# Mutating a nanobody against ClpS

The target is the ATP-dependent Clp protease adapter ClpS from the Rhizobium/Agrobacterium group.

Target sequence: MANGTTVKPKTITTPKLERPKLYKVILFNDDYTPREFVTLVLKVVFRIGEDAGHRVMMTAHRLGSCVVIVCAKDIAETKVTEAMDLAKEAGFPLMFKAEPEE

Starting nanobody, numbered sequentially along the chain: QVQLQESGGGLVQAGGSLRLSCAASGSVSSIDFAGWYRQAPGKQRELVAHSALDGTTGYADSVKGRFTISRDNAKNTVYLQMNSLKPEDTAVYYCNAIIIRRDGGYGAYWGQGTQVTVSS

Structure prediction before any mutation:
């Protein structure tokens, strides 16, 4: 059986199986958005109860920001958009971002 | 669906009073946040007062002490009592509310606005 082509050993380059990346949704502190508005957004967009929402808010106040949830990219981006749209409608500078967890 | 309707605007002399109402109708379970906004010609819209479900309120400095936001949750209505009105309060007043619907969803809603004109 003639394999007329010199077969060079290949570095095996399997497509790397990547785990789905998780994204953290981060709340940033600001001095202008009322606390009760922040807790409302955490409740309706992120389904975070009042006690947990207050802790997120206090952490963001103390540290400048706080992770709200960790989830899949599309969910994180959708929830950031929903939260930012509520803030924009109400005229507050409330900021969320979605960032890769790594 | 949910609709907001403002009423109570009009022409008033400086020093006078008006009470604005914002009634929510449709699939309303609760009004979790409400704000009164105003926009004068050539100016940006500004928040003048807000009310949360827990009774917390806040006011812009320009209206503090003269305006009072209140609500009647049984009627799904938010009010703005405006006292000691000045010509600079002349604007279209809008209400905005974040409302929990009966199906469990939520949304932000705006009314069409009501004109307030304060003459000197």
């Amino acid at each position: 059986m003639a394999n007329g082509t010199t077969v060079k050993p290949k570095t095996i380059t399997t497509p790397k199986l990547e785990r789905p990346k998780l994204y953290k949704v981060i709340l940033f502190n600001d001095d202008y958005t009322p606390r009760e508005f922040v807790t409302l957004v955490l409740k309706v967009v992120f389904r975070i109860g009042e006690d947990a929402g207050h802790r997120v808010m206090m952490t963001a106040h103390r540290l400048g920001s706080c992770v709200v949830i960790v989830c899949a990219k599309d969910i994180a981006e959708t929830k950031v958009t929903e939260a930012m749209d509520l803030a924009k409608e109400a005229g507050f500078p409330l900021m969320f971002k979605a960032e890769p967890e790594e | 669906q949910v609709q907001l309707q403002e009423s109570g605007g009009g022409l008033v002399q400086a020093g006078g009073s008006l009470r604005l109402s914002c009634a929510a109708s449709g699939s309303v379970s609760s009004i979790d946040f409400a704000g009164w906004y105003r926009q004068a010609p050539g100016k940006q819209r500004e928040l003048v007062a807000h009310s949360a479900l827990d009774g917390t309120t806040g006011y812009a400095d320009s209206v503090k002490g003269r305006f009072t936001i209140s609500r009647d949750n049984a009627k799904n209505t938010v009010y703005l009592q405006m006292n000691s009105l000045k010509p600079e309060d002349t604007a279209v007043y809008y209400c905005n509310a974040i409302i929990i619907r009966r199906d469990g969803g939520y949304g932000a809603y705006w009314g069409q606005g009501t004109q307030v004109t304060v003459s000197s």

The structures and binding effects below, however believable, are computed and have not been measured.

## Isoleucine 100 to glutamine

Changing the nanobody's isoleucine 100 to glutamine is predicted to make it bind far worse. Ile100, in CDR3, only grazes target Val44, and glutamine finds no lasting partner. Elsewhere, binder Phe33, Ile98 and Tyr106 lose contact with target Leu40, Leu86 and Glu82, respectively. A polar amide beside this hydrophobic patch may unsettle the surrounding fit. The starting design stays.

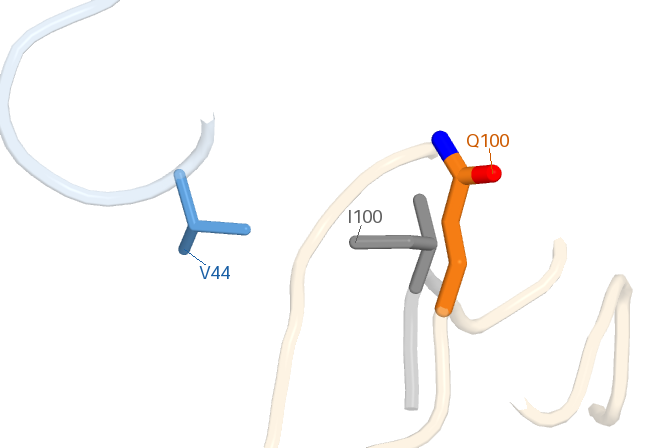
Isoleucine 100 to glutamine near target Val44, with the old side chain gray, the new one orange and target residues blue. Each close-up shows one of several predicted models, with close polar atoms joined by dashes; some don't hold up in repeat predictions, and the text doesn't count them.

## Phenylalanine 33 to tyrosine, alanine 108 to isoleucine

With phenylalanine 33 to tyrosine and alanine 108 to isoleucine, the mutant scores far below the starting design. Phe33 in CDR1 lies against target Phe37, Leu40 and Phe92, while Ala108 in CDR3 meets target Glu89. An added hydroxyl or a bulkier branch could be disruptive, but the mutant cannot be placed reliably, so the cause is unresolved.

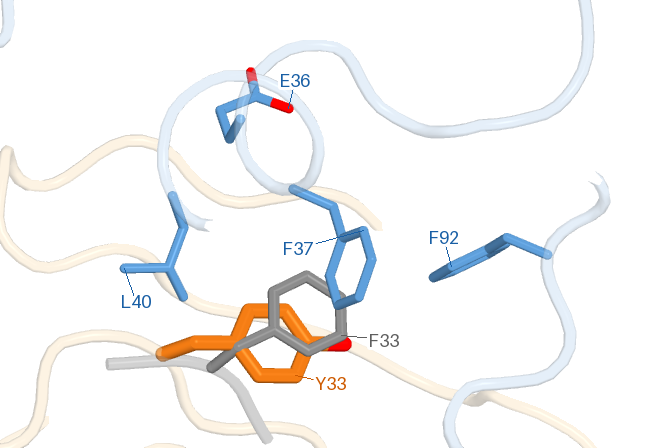
Phenylalanine 33 to tyrosine, with target Glu36, Phe37, Leu40 and Phe92.

## Isoleucine 100 to valine, alanine 108 to phenylalanine

Computed binding goes down sharply for isoleucine 100 to valine plus alanine 108 to phenylalanine. Within CDR3, this shortens the side chain near target Val44 and puts a large ring where a methyl group meets target Glu89. Crowding is plausible, though there is no dependable binding geometry to check.

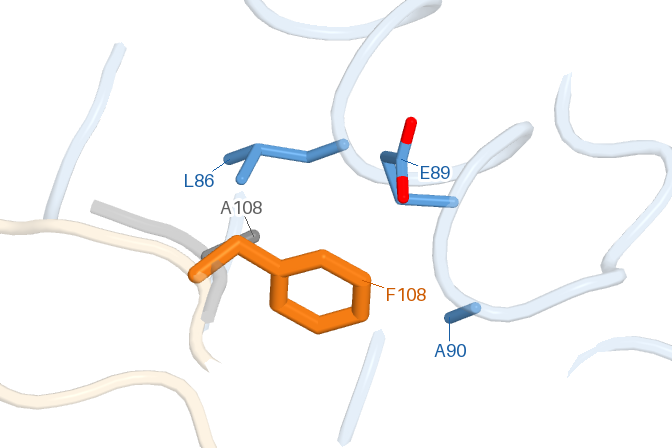
Alanine 108 to phenylalanine, with target Leu86, Glu89 and Ala90.

## Phenylalanine 33 to alanine, alanine 108 to phenylalanine

Pairing phenylalanine 33 to alanine with alanine 108 to phenylalanine greatly reduces predicted binding. The ring serving the target's hydrophobic patch disappears, and another appears near target Glu89. Either could matter, and the modelled complex is too uncertain to say which.

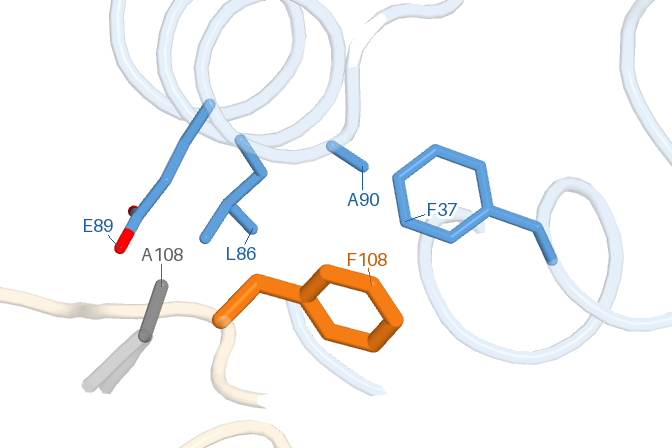
Alanine 108 to phenylalanine, with target Phe37, Leu86, Glu89 and Ala90.

## Aspartate 32 to glutamate, phenylalanine 33 to serine

The mutant combining aspartate 32 to glutamate and phenylalanine 33 to serine is predicted to bind far worse. Asp32 in CDR1 touches target Leu40 and forms a salt bridge with target Lys43. Glutamate keeps that charge, whereas a small, polar serine seems a poor substitute for the ring at 33. No trustworthy complex emerges, and the starting design remains the best design so far.

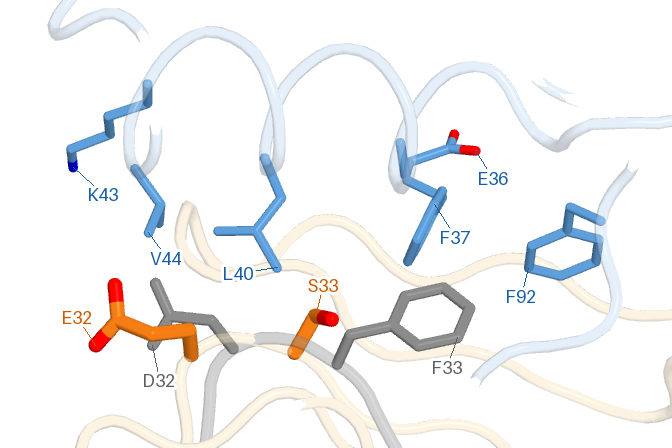
Phenylalanine 33 to serine and aspartate 32 to glutamate, with target Phe37, Leu40, Lys43 and Phe92.

## Aspartate 32 to glutamate, phenylalanine 33 to tryptophan

Aspartate 32 to glutamate together with phenylalanine 33 to tryptophan improves predicted binding. Glu32 retains the contact with target Leu40 and the bridge to Lys43. Trp33 covers target Phe37, Leu40 and Phe92 as before and also reaches Pro34 and Glu36. Binder Ile100 settles against target Val44, while binder Ala108 leaves target Glu89.

Only position 33 differs from the previous mutant, so tryptophan is clearly favored over serine, probably because its broad ring covers more hydrophobic surface. Glutamate's own share is unknown. Both mutations carry forward.

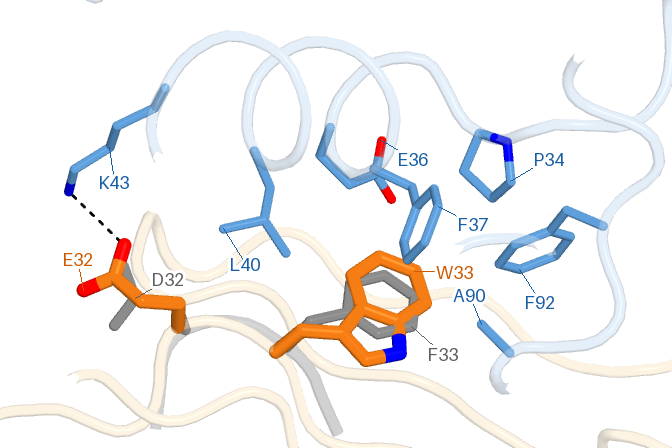
Phenylalanine 33 to tryptophan and aspartate 32 to glutamate, with target Pro34, Glu36, Phe37, Leu40, Lys43 and Phe92.

## Glutamate 32 to asparagine, tryptophan 33 to phenylalanine

With glutamate 32 to asparagine and tryptophan 33 to phenylalanine, computed binding goes down a long way. Neutral Asn32 still touches target Leu40 but forms no salt bridge, and the smaller ring at 33 gives up target Glu36 and Leu40. Binder Ala108 returns to target Glu89, apparently without making up for this. Charge and ring size change together, so neither takes the blame alone.

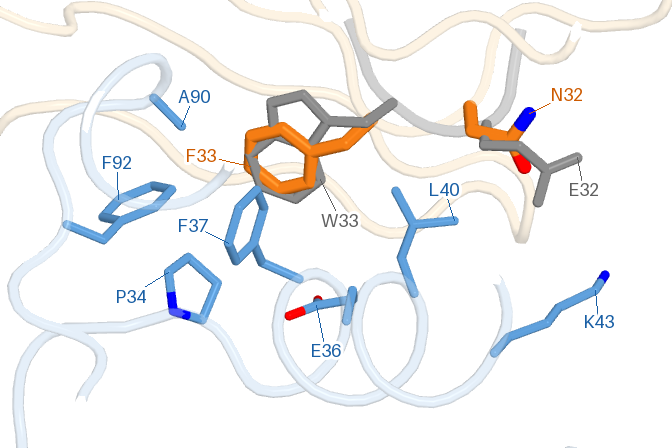
Tryptophan 33 to phenylalanine and glutamate 32 to asparagine, with target Glu36, Phe37, Leu40 and Lys43.

## Glutamate 32 to isoleucine, tyrosine 106 to serine

Glutamate 32 to isoleucine plus tyrosine 106 to serine scores far below the best design so far. Tyr106 in CDR3 rests its ring on target Val44, Val45 and Leu86 and hydrogen bonds to Glu82. Serine is probably too short for either job, and isoleucine cannot pair with the charge of target Lys43. These remain inferences, since the mutant has no reliable modelled placement.

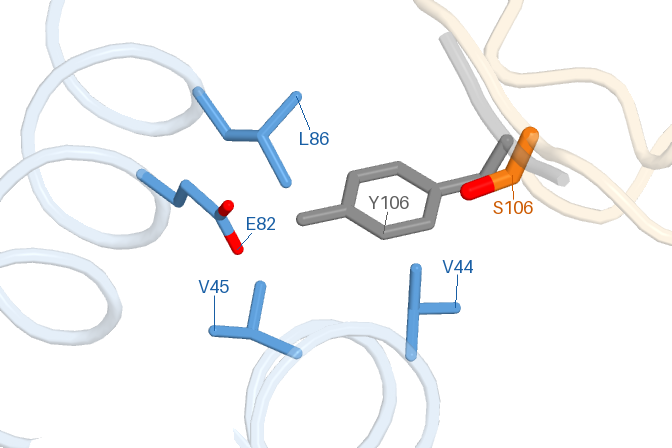
Tyrosine 106 to serine, with target Val44, Val45, Glu82 and Leu86.

## Isoleucine 98 to phenylalanine

Predicted binding is much reduced by isoleucine 98 to phenylalanine. Ile98 in CDR3 fits among target Phe37, Leu40 and Leu86, and the ring trades Phe37 for Val44. Meanwhile binder Ile100 loses target Val44, and binder Trp33 loses target Glu36. Both side chains at 98 are hydrophobic, so the likely problem is shape, with the ring disturbing its neighbors.

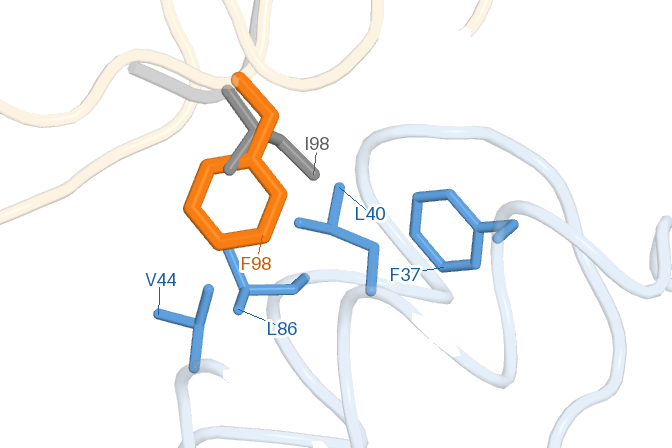
Isoleucine 98 to phenylalanine, with target Phe37, Leu40, Val44 and Leu86.

## Tryptophan 33 to leucine, isoleucine 98 to phenylalanine

Combining tryptophan 33 to leucine with isoleucine 98 to phenylalanine gives a mutant predicted to bind far worse. Leu33 keeps only target Phe37. Phe98 now reaches target Phe37 along with Leu40, Val44 and Leu86, but binder Ile100 again loses Val44. Binder Ala108 and Trp110 gain contacts with target Glu89. Still, shrinking one side chain evidently does not compensate for enlarging the other.

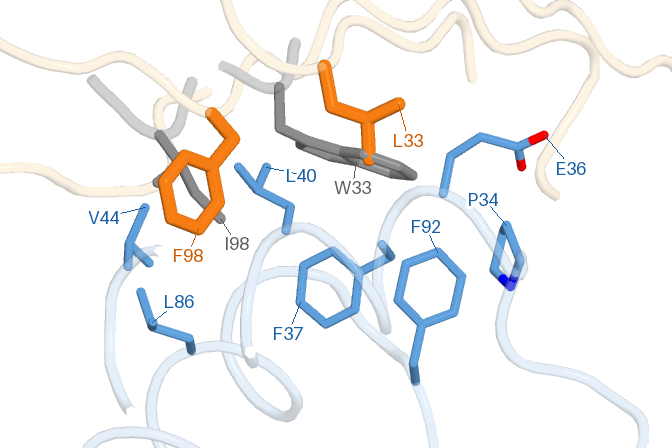
Tryptophan 33 to leucine and isoleucine 98 to phenylalanine, with target Phe37, Leu40, Val44, Leu86 and Phe92.

## Aspartate 54 to serine, alanine 108 to serine

Computed binding goes up with aspartate 54 to serine and alanine 108 to serine. Ala108 only brushes target Leu86, whereas Ser108 hydrogen bonds to target Glu89. In CDR2, Asp54 has no persistent contact, Ser54 lightly touches target Glu36, and binder Thr56 gains a hydrogen bond to that glutamate. Removing a negative charge near one acid and adding a hydroxyl near another could both help. The pair is kept.

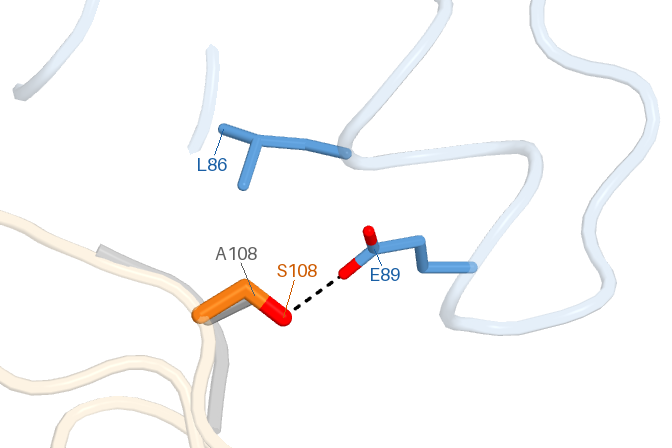
Alanine 108 to serine, with target Leu86 and Glu89.

## Alanine 52 to glycine

Alanine 52 to glycine is predicted to bind better than the best design so far. Ala52 in CDR2 presses against target Glu36, which glycine hardly touches. In exchange, the backbone of binder Leu53, Ser54 and Thr56 now hydrogen bonds to Glu36. Losing the methyl group probably provides the room or flexibility for the loop to cradle the carboxylate. Gly52 carries forward.

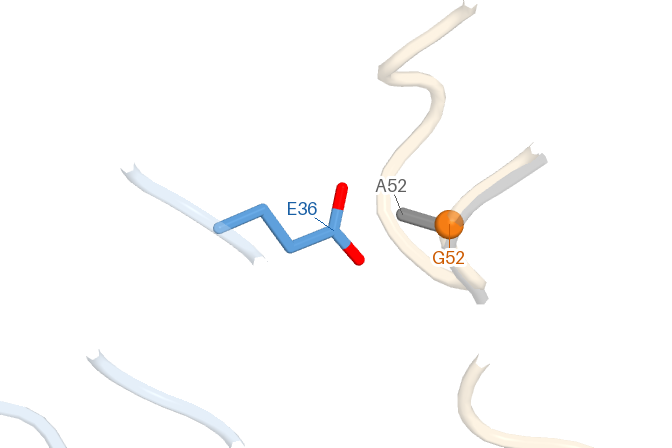
Alanine 52 to glycine, with target Glu36.

## Serine 54 to histidine, glycine 55 to leucine

Serine 54 to histidine with glycine 55 to leucine reduces predicted binding. Neither new CDR2 residue holds a contact, and the backbone hydrogen bonds from binder positions 53, 54 and 56 to target Glu36 vanish. Binder His50 also loses target Phe92, though binder Tyr106 gains target Val45. The larger side chains may prevent the turn from closing around Glu36.

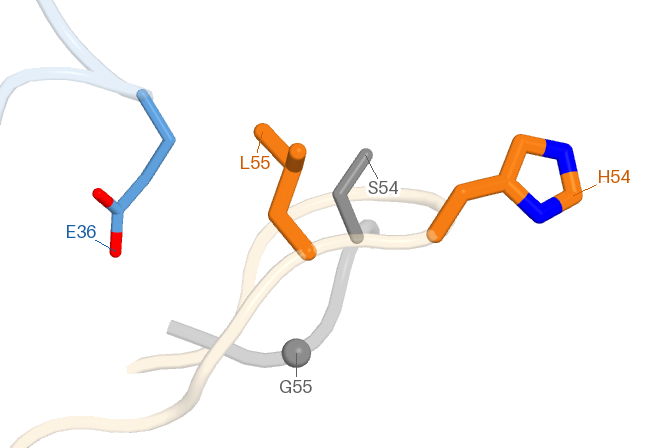
Serine 54 to histidine and glycine 55 to leucine, with target Glu36.

## Serine 54 to aspartate, threonine 56 to serine

The mutant with serine 54 to aspartate and threonine 56 to serine scores below the best design so far. Ser56 keeps a side-chain hydrogen bond to target Glu36, but the loop's backbone bonds to it are gone, as is binder His50's contact with target Phe92. Repulsion between Asp54 and the target's glutamate is plausible, although this pair alone cannot establish it.

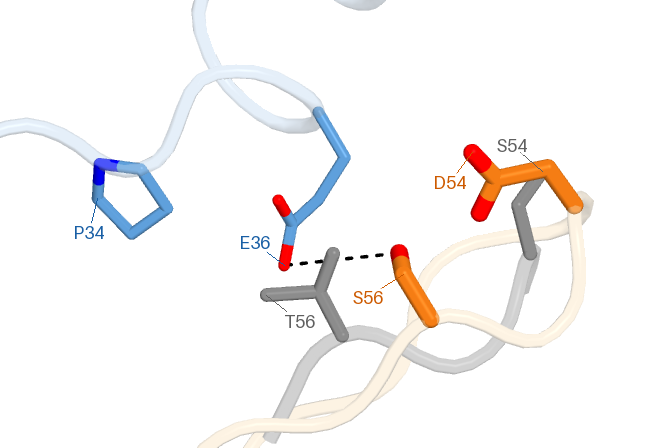
Threonine 56 to serine and serine 54 to aspartate, with target Pro34 and Glu36.

## Glutamate 32 to valine

For glutamate 32 to valine, computed binding goes down. Valine preserves the contact with target Leu40 but cannot form the salt bridge to Lys43. Binder His50 and Thr56 also lose contacts, while Tyr106 and Trp110 gain some. As a single mutation, this supports a real role for the negative charge at 32.

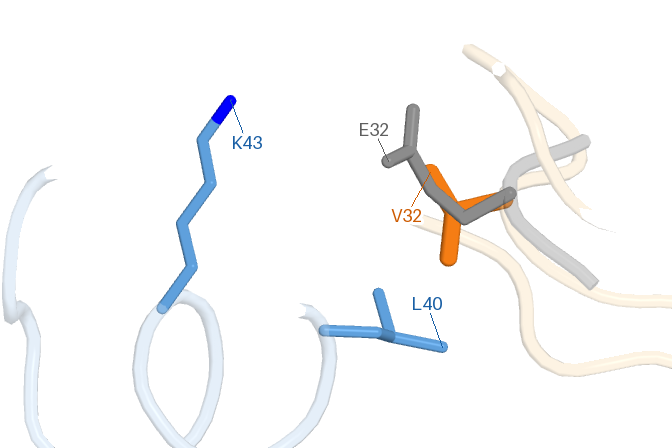
Glutamate 32 to valine, with target Leu40 and Lys43.

## Threonine 56 to serine, aspartate 103 to serine

Predicted binding is essentially unchanged by threonine 56 to serine plus aspartate 103 to serine. Ser56 reproduces threonine's backbone and side-chain hydrogen bonds to target Glu36, and position 103 in CDR3 has no lasting contact either way. The methyl at 56 looks dispensable, which points to Asp54 as the likelier problem in the earlier pair. Neither mutation is adopted.

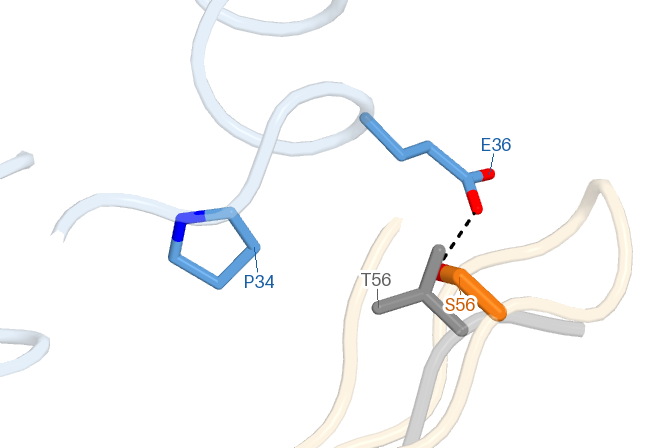
Threonine 56 to serine, with target Pro34 and Glu36.

## Tryptophan 33 to leucine

Tryptophan 33 to leucine scores far below the best design so far. Leucine retains target Phe37 and Leu40 but misses Pro34, Glu36 and Phe92. Binder Ile98 loses target Phe37, and binder Thr56 loses its backbone bond to target Glu36. Hydrophobicity alone seems insufficient here, and the broad ring may also support neighboring contacts.

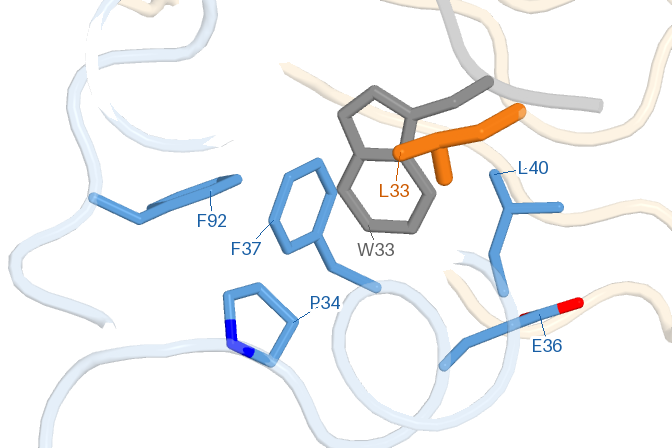
Tryptophan 33 to leucine, with target Pro34, Glu36, Phe37, Leu40 and Phe92.

## The final design and what ClpS wants

The best design overall carries aspartate 32 to glutamate, phenylalanine 33 to tryptophan, alanine 52 to glycine, aspartate 54 to serine and alanine 108 to serine. It is predicted to bind far better than the starting nanobody, with a confidently modelled interface.

Final sequence: QVQLQESGGGLVQAGGSLRLSCAASGSVSSIEWAGWYRQAPGKQRELVAHSGLSGTTGYADSVKGRFTISRDNAKNTVYLQMNSLKPEDTAVYYCNAIIIRRDGGYGSYWGQGTQVTVSS

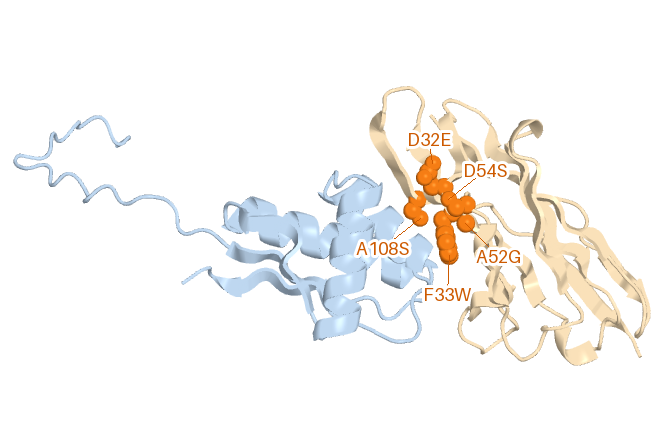
The final complex, with the target pale blue, the binder pale orange and side chains that differ from the start as orange spheres.

The predictions favor close-fitting hydrophobic side chains over the target's Phe37, Leu40, Val44, Leu86 and Phe92. On the binder, that means a broad tryptophan at 33 and isoleucines at 98 and 100. Binder Tyr106 extends the coverage and hydrogen bonds to target Glu82. Binder His50 and framework residues Tyr37, Leu47 and Trp110 also make contact but are untested.

Around that patch, the predictions favor partners for the target's charges. An acid at binder 32 meets target Lys43, and a small serine at 108 bonds to target Glu89. A compact CDR2, with Gly52, Ser54, Gly55 and threonine or serine at 56, offers its backbone and a hydroxyl to target Glu36.

The single mutants argue against valine at 32, leucine at 33, phenylalanine at 98 and glutamine at 100. With less certainty, because the evidence comes from pairs, the predictions also disfavor very small residues or tyrosine at 33, serine at 106, bulk at 108, and bulk or negative charge in the CDR2 turn.